User: The target is the epsilon subunit of DNA-directed RNA polymerase from Bacillaceae: MVFKVYYQEDPKNVPVREHTQVIYVEGESEREVRDKIKDFPYNIEYVEAVTGAYYEYEKKNKEDFNVLELG

The starting binder is this nanobody: QVQLVESGGGLVQAGGSLRLSCAASGITSRILNSGWYRQAPGKERELVAGIYRFIPSTYYADSVKGRFTISRDNAKNTVYLQMNSLKPEDTAVYYCAALTFGPDESDYWGQGTQVTVSS

Co-folded model of the target and the binder:
Amino acid sequence: MVFKVYYQEDPKNVPVREHTQVIYVEGESEREVRDKIKDFPYNIEYVEAVTGAYYEYEKKNKEDFNVLELG
Amino acid sequence: QVQLVESGGGLVQAGGSLRLSCAASGITSRILNSGWYRQAPGKERELVAGIYRFIPSTYYADSVKGRFTISRDNAKNTVYLQMNSLKPEDTAVYYCAALTFGPDESDYWGQGTQVTVSS
Repeated sequence: MVFKVYYQEDPKNVPVREHTQVIYVEGESEREVRDKIKDFPYNIEYVEAVTGAYYEYEKKNKEDFNVLELG
Repeated sequence: QVQLVESGGGLVQAGGSLRLSCAASGITSRILNSGWYRQAPGKERELVAGIYRFIPSTYYADSVKGRFTISRDNAKNTVYLQMNSLKPEDTAVYYCAALTFGPDESDYWGQGTQVTVSS
């Protein structure tokens, strides 16, 4: 299952799309995904599951779509 | 869809205060973060203050730091900008903006509210 992780690298980032960054992480749950990235230097803003048509949309339309397999 | 409506603008003397409100409607559960921008005549729109929905973080431009405070009331789906110690240089149209998450994530903007600070 793929999770979309919204984050920023700097807690002073502005709340606009250009400063909110996204990665895609494989995991079986949100908790597992958060555990896999806990040592990344990220300030996690939000995590959501990406399935079905949403997954296909992201894969087709996101230039840097790349699912990270961690752990 | 998210719809944003600003209010609270007006004419105020230098040194005065105003409180802007940005009421959100529609699919407000998808708002990830919100911000206030301003645009003076002949200038580019600039970010003034920002607030995140799911983390306790705020942002202020250097020109307003210490004078402006952004806050949120989640029960009312409303973001506020408290503007104190206003200066003529703060004169601008103020816009609120929201970034959403999910498959239809987009940036949404209000129509703006005029703030005029007289000397």

How does it sit?

Expert: Numbering runs sequentially along each chain, without an antibody scheme. All structures and outcomes here are computed, not measured, and may be mistaken.

The binder's Leu32, Phe54 and Phe101 rest on a strand surface formed by target Tyr6, Glu45 and Tyr46. Its Asn33, Tyr52, Tyr59 and framework residues meet the target loop around Pro15. In CDR3, Leu99 and Asp107 contact target Arg17, while Glu105 forms salt bridges with target Lys4, Arg17 and Lys62. This design is the first incumbent, the running best on which each round's swaps are made.

User: What happens with binder leucine 32 to lysine and isoleucine 55 to valine?

Expert: Predicted affinity falls. Leu32 packs against target Tyr6 and Glu45, whereas Ile55 only grazes target Asn43 and Ile44. The variant has no reliable pose. Burying a charge at 32 may be costly, but the two swaps cannot be separated.

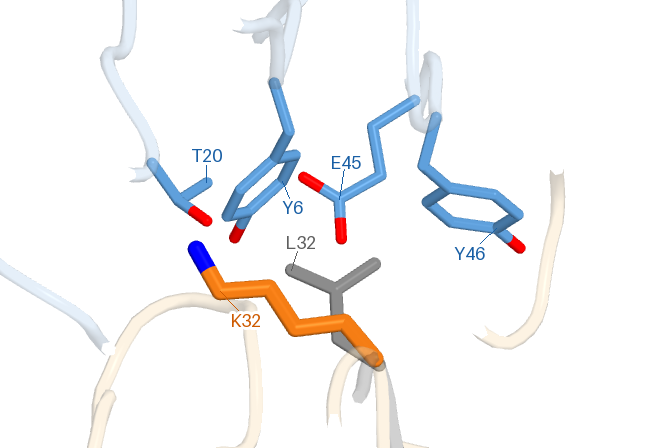
Leucine 32 to lysine, overlaid on the earlier pose near target Tyr6 and Glu45, with the old side chain gray, the new orange and target residues blue. The close-ups each come from a single predicted structure, whose polar contacts are dashed; the text counts only contacts that most of the models share.

User: And leucine 32 to isoleucine with glycine 35 to tyrosine?

Expert: The pair scores below the incumbent, with no dependable placement. Isoleucine branches closer to the backbone, which could spoil the fit against target Tyr6 and Glu45. Alternatively, a large ring may not fit at binder Gly35, which has no steady target contact.

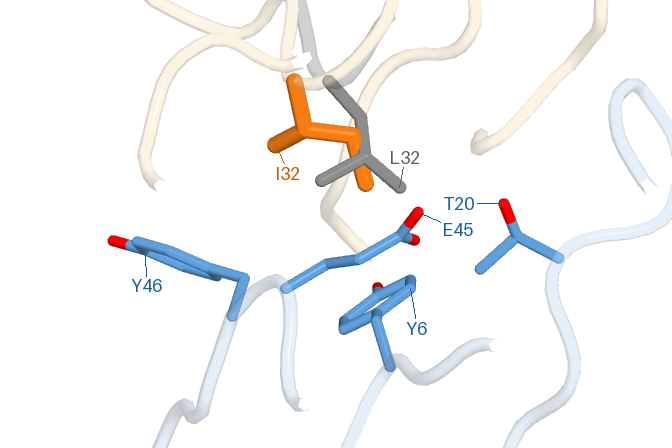
Leucine 32 to isoleucine, with target Tyr6, Glu45 and Tyr46.

User: What about phenylalanine 54 to arginine?

Expert: Predicted affinity is about unchanged, so the incumbent stays. Arginine lies against target Tyr46 as the ring does, plausibly using its long chain and flat tip. Binder Ile55 gains packing, while Glu105 loses its bonds to the side chains of target Tyr6 and Arg17.

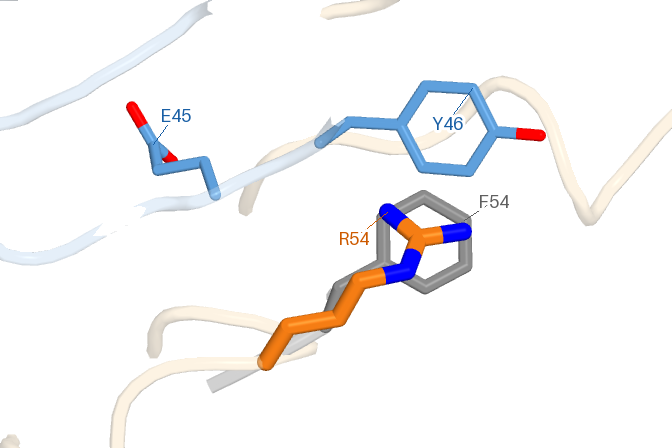
Phenylalanine 54 to arginine, with target Glu45 and Tyr46.

User: Asparagine 33 to tryptophan, together with glycine 102 to valine?

Expert: This is computed to be unfavorable. Asn33 touches target Pro15 and hydrogen-bonds to Glu45, and the backbone of Gly102 bonds to target Tyr6. The variant's position is uncertain. Either larger side chain could crowd a close polar contact.

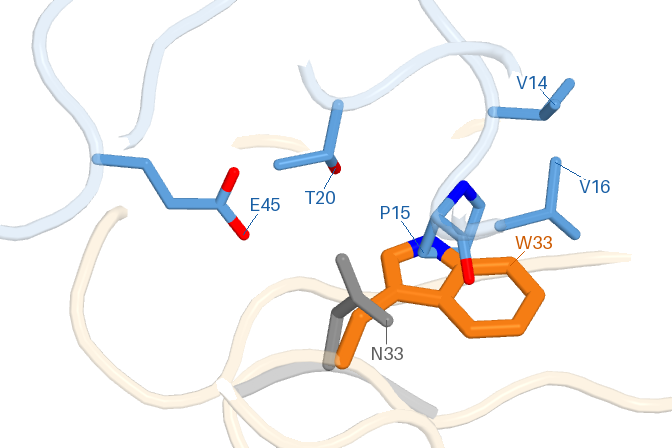
Asparagine 33 to tryptophan, overlaid on the earlier pose near target Pro15 and Glu45.

User: How does leucine 99 to tryptophan fare?

Expert: Predicted affinity rises, and this becomes the incumbent. Leucine reaches only target Arg17, while tryptophan also packs against Tyr6 and Thr20. The broad ring probably fills space that leucine leaves open, outweighing the loss of hydrogen bonds from binder Glu105.

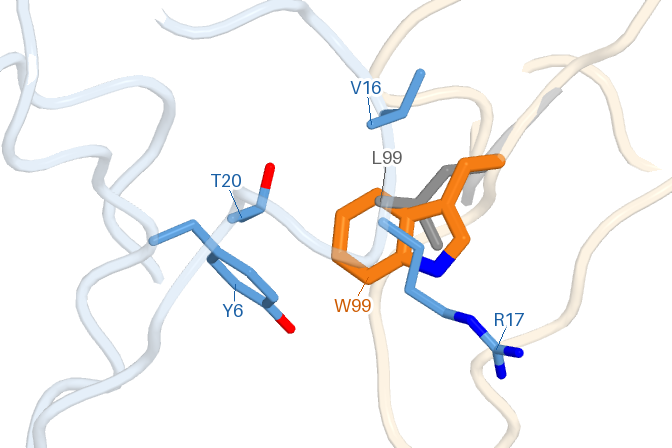
Leucine 99 to tryptophan, with target Tyr6, Arg17 and Thr20.

User: With Trp99 in place, what does leucine 32 to phenylalanine do?

Expert: It scores below the incumbent. Leu32 now nestles among target Tyr6, Glu45 and Tyr46, and phenylalanine yields no trustworthy pose. Since this swap stands alone and keeps the position hydrophobic, shape appears to matter here.

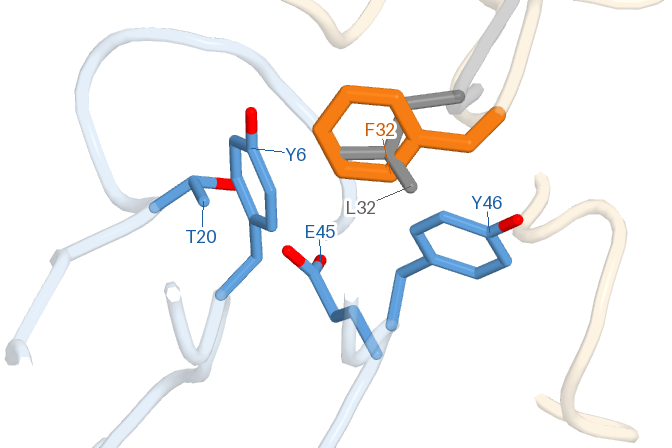
Leucine 32 to phenylalanine, with target Tyr6, Glu45 and Tyr46.

User: Tyrosine 52 to valine and glycine 102 to lysine?

Expert: Predicted affinity falls sharply, and no clear binding arrangement emerges. Valine cannot reproduce Tyr52's hydrogen bonds to target Gln8 and the Asn13 backbone. Lysine may hinder the binder backbone's approach to target Tyr6. Either could be responsible.

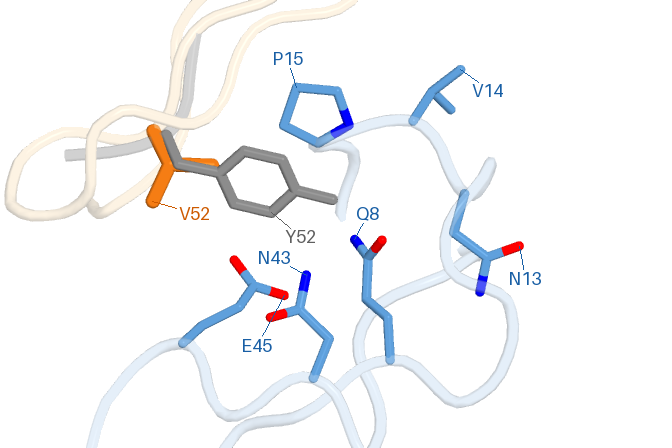
Tyrosine 52 to valine, overlaid on the earlier pose near target Gln8, Asn13 and Pro15.

User: What about leucine 32 to glycine with tyrosine 52 to leucine?

Expert: The combination is computed to be strongly unfavorable, and its pose is unresolved. Glycine removes the side chain that meets target Tyr6, Glu45 and Tyr46, while leucine drops the hydrogen-bonding group at 52. Their separate costs are unknown.

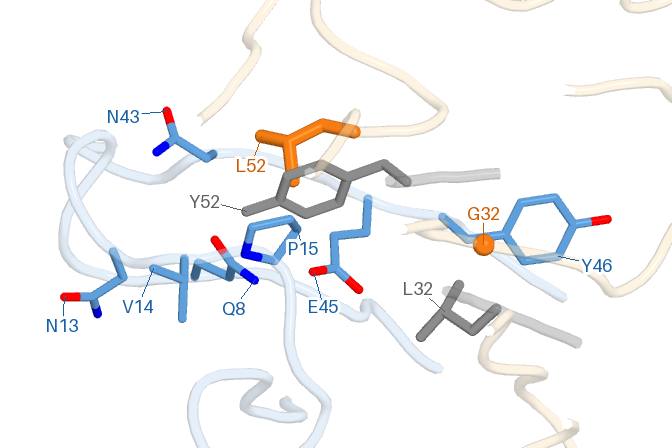
Tyrosine 52 to leucine and leucine 32 to glycine, with target Gln8, Pro15, Glu45 and Tyr46.

User: And phenylalanine 101 to leucine with aspartate 107 to tyrosine?

Expert: The pair scores above the incumbent and replaces it. Leu101 keeps the packing on target Tyr6 and Tyr46 but no longer reaches Glu48. Asp107 has a salt bridge to target Arg17, yet sits near the like-charged Glu18. Tyrosine packs against both and hydrogen-bonds to Glu18 and the Arg17 backbone. Relieving that repulsion may help, though neither swap is tested alone.

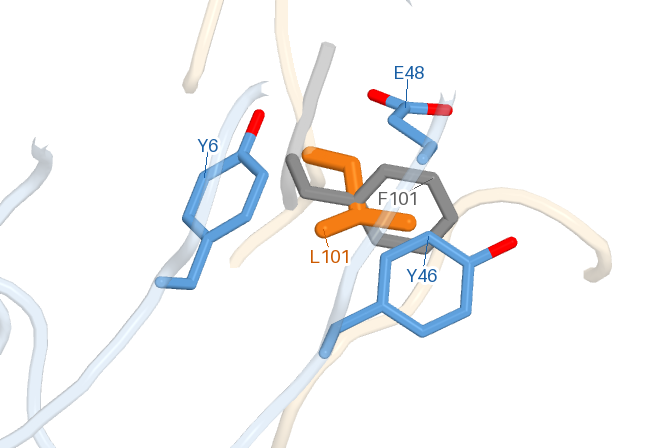
Phenylalanine 101 to leucine, with target Tyr6, Tyr46 and Glu48.

User: From there, tryptophan 99 to glycine and leucine 101 to tyrosine?

Expert: Predicted affinity falls. Tyr101 covers target Tyr6 and Tyr46 as leucine does, but Gly99 gives up the packing on target Arg17 and Thr20. Binder Asn33 and Tyr59 also lose contacts with the target loop. The missing tryptophan ring is the likelier cause.

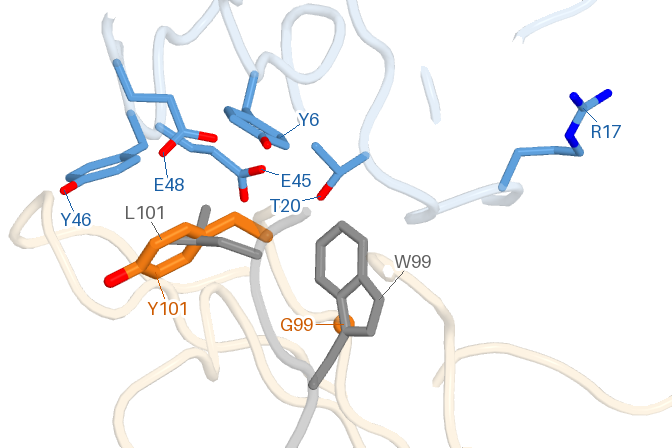
Leucine 101 to tyrosine and tryptophan 99 to glycine, with target Tyr6, Arg17, Thr20 and Tyr46.

User: What if leucine 101 to tyrosine comes with tyrosine 59 to glycine?

Expert: That scores far below the incumbent. Tyr59 packs against target Val14 and Pro15, which glycine hardly reaches. Tyr101 adds contact with target Glu48, while binder Arg30 loses its salt bridge to that residue. Other contacts come and go, leaving the size of the drop unexplained.

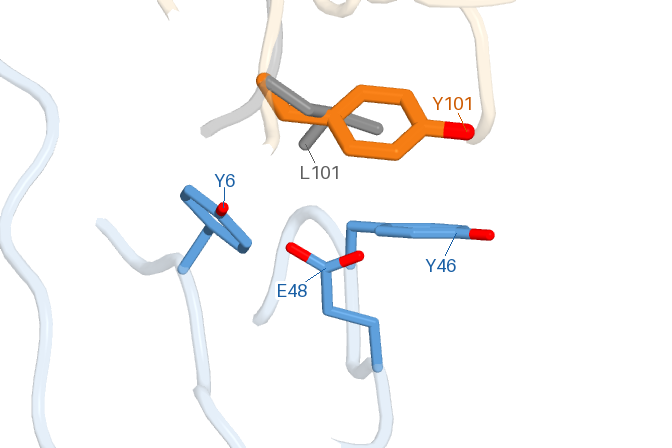
Leucine 101 to tyrosine, with target Tyr6, Tyr46 and Glu48.

User: And tyrosine 59 to glycine with tyrosine 107 to aspartate?

Expert: Predicted affinity falls steeply, with no settled pose. One ring is removed from target Val14 and Pro15, and another from Arg17 and Glu18. Losing both may loosen the hold on this stretch, especially with a negative charge back near Glu18.

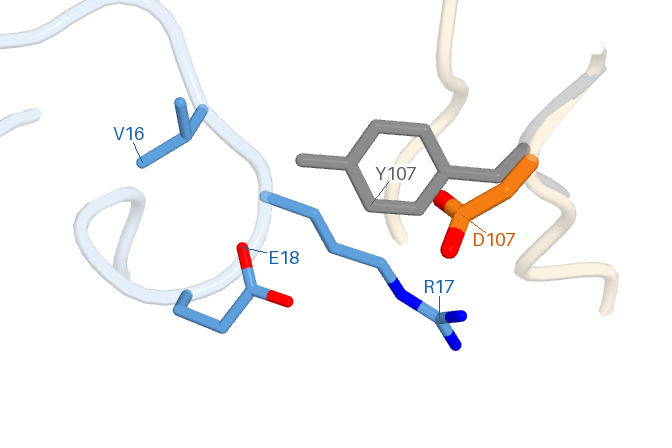
Tyrosine 107 to aspartate, overlaid on the earlier pose near target Arg17 and Glu18.

User: How about tryptophan 99 to glycine and serine 106 to threonine?

Expert: These are computed to be highly unfavorable, and the binder cannot be placed reliably. Trp99's packing on target Arg17 and Thr20 is removed. Ser106 has no steady target contact in the incumbent, so threonine's contribution is unclear.

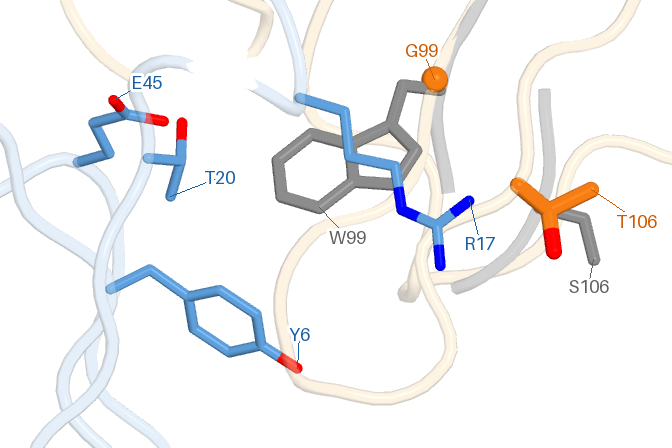
Tryptophan 99 to glycine and serine 106 to threonine, overlaid on the earlier pose near target Arg17 and Thr20.

User: What does tryptophan 99 to glycine do alone?

Expert: It scores far below the incumbent, again without a credible pose. Removing the ring from target Arg17 and Thr20 is therefore enough for a large predicted loss, and glycine may also make CDR3 floppier. Why the drop is milder alongside Tyr101 is not evident.

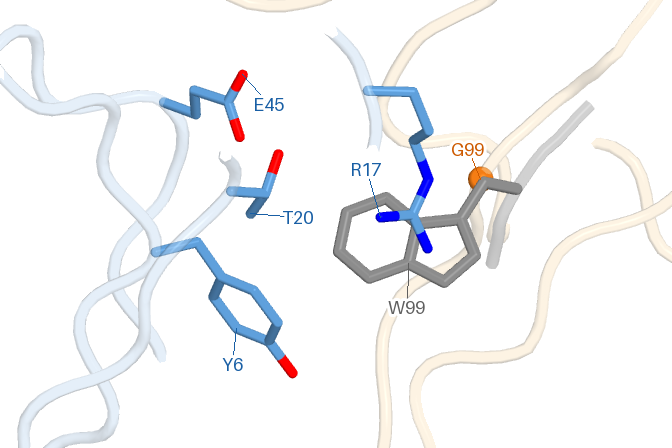
Tryptophan 99 to glycine, with target Tyr6, Arg17 and Thr20.

User: Tyrosine 52 to alanine, paired with tyrosine 59 to glycine?

Expert: Predicted affinity rises substantially, making this the incumbent. Tyr52's hydrogen bonds to target Gln8, Asn13 and the Val14 backbone disappear. Alanine touches only Pro15, and Gly59 just brushes the loop. However, binder Asn33 gains packing on target Val16 and a hydrogen bond to Thr20, and binder Tyr37 bonds to target Glu18.

Removing both rings may let the target loop settle differently against the binder. Yet some of these contacts also appear with Gly59 and Tyr101, so they are an incomplete explanation. The credit belongs to the pair.

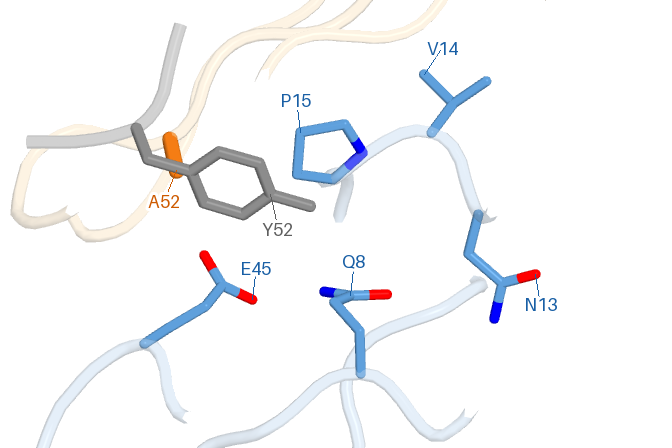
Tyrosine 52 to alanine, with target Gln8, Asn13, Val14 and Pro15.

User: On that design, leucine 101 to tyrosine and tyrosine 107 to aspartate?

Expert: Predicted affinity holds about level, and the incumbent stays. Tyr101 keeps the packing on target Tyr6 and Tyr46 and adds a hydrogen bond to Tyr46. Either residue at 107 packs against target Arg17. Binder Trp99 and Gly102 gain contacts while Arg30 and Pro103 lose some, perhaps an even trade.

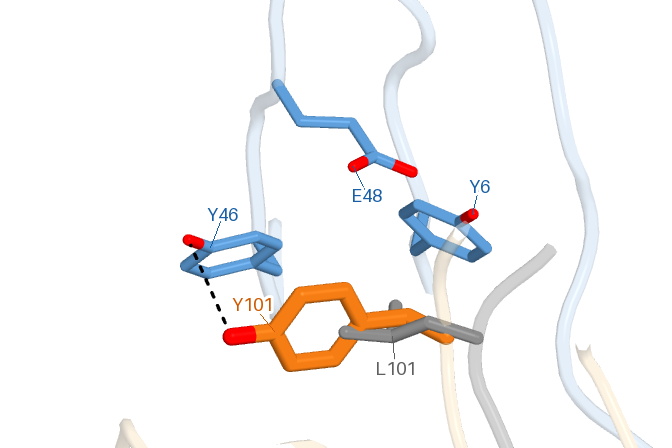
Leucine 101 to tyrosine, with target Tyr6, Tyr46 and Glu48.

User: And proline 56 to aspartate with leucine 101 to tyrosine?

Expert: This scores about even with the incumbent and is not adopted. Neither residue at 56 makes steady target contact. Tyr101 again bonds to target Tyr46, and the same gains and losses recur elsewhere, suggesting that they stem from this shared swap.

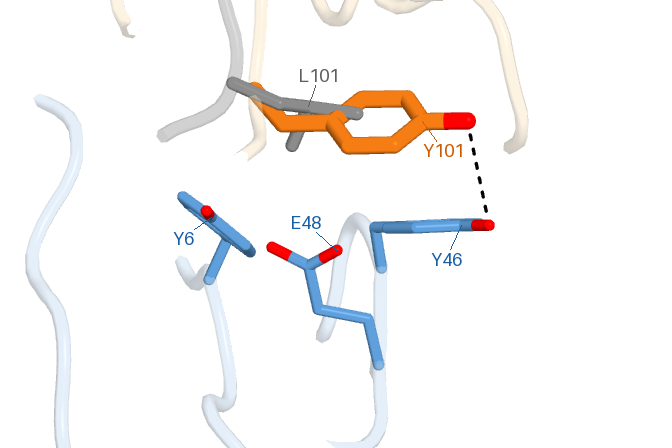
Leucine 101 to tyrosine, beside target Tyr6, Tyr46 and Glu48.

User: What about phenylalanine 54 to arginine with serine 106 to threonine?

Expert: The pair is computed to be very unfavorable, leaving no convincing pose. Phe54 rests on target Tyr46, and Ser106 has no steady contact. Arginine is tolerated in the starting design, so threonine or the changed surroundings may matter. The contacts do not decide it.

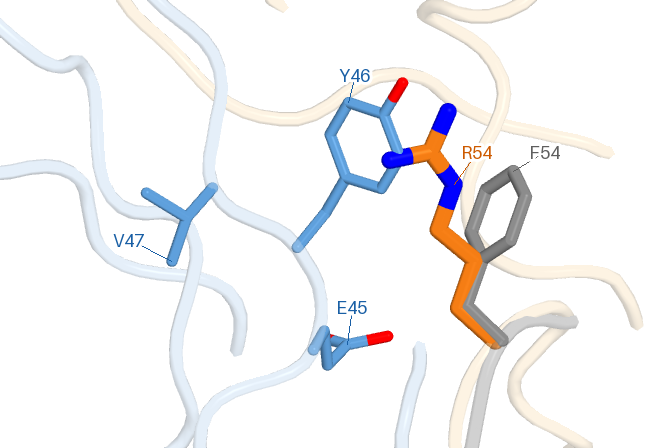
Phenylalanine 54 to arginine, overlaid on the earlier pose near target Glu45 and Tyr46.

User: Which design is best overall?

Expert: The one carrying Ala52, Gly59, Trp99, Leu101 and Tyr107, which scores far above the start and has a confidently modelled interface: QVQLVESGGGLVQAGGSLRLSCAASGITSRILNSGWYRQAPGKERELVAGIARFIPSTGYADSVKGRFTISRDNAKNTVYLQMNSLKPEDTAVYYCAAWTLGPDESYYWGQGTQVTVSS

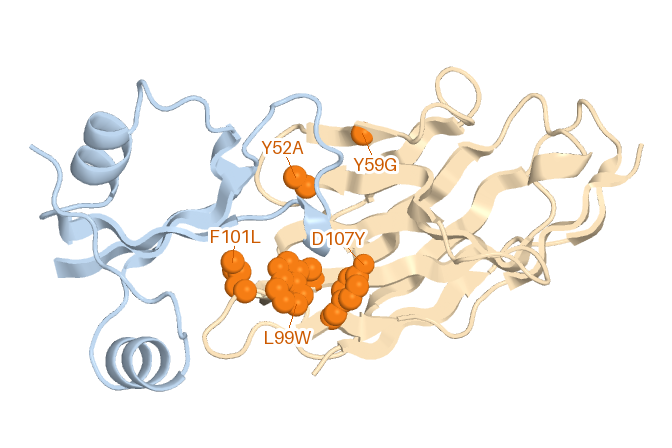
The final complex, with the target pale blue, the binder pale orange and side chains that differ from the start as orange spheres.

User: What does this target want from a binder?

Expert: The predictions favor hydrophobic cover over target Tyr6 and Tyr46, from binder Leu32, Phe54 and leucine or tyrosine at 101. They favor a broad ring at 99 against target Arg17. Tyr107 packs there too, though aspartate can serve in the final setting alongside Tyr101.

Around target Val14 and Pro15, they favor small residues at binder 52 and 59 together. The modelled polar contacts run from binder Asn33 to target Thr20 and Glu45, Tyr37 to Glu18, Arg30 to Glu48, and Glu105 to Lys4 and Lys62, although none is tested in isolation.

The clearest swaps to avoid are glycine at 99 and phenylalanine at 32. On paired evidence only, the predictions also discourage other replacements at 32, added bulk at 33, 35 or 102, valine or leucine at 52, threonine at 106, and Gly59 while Tyr52 remains.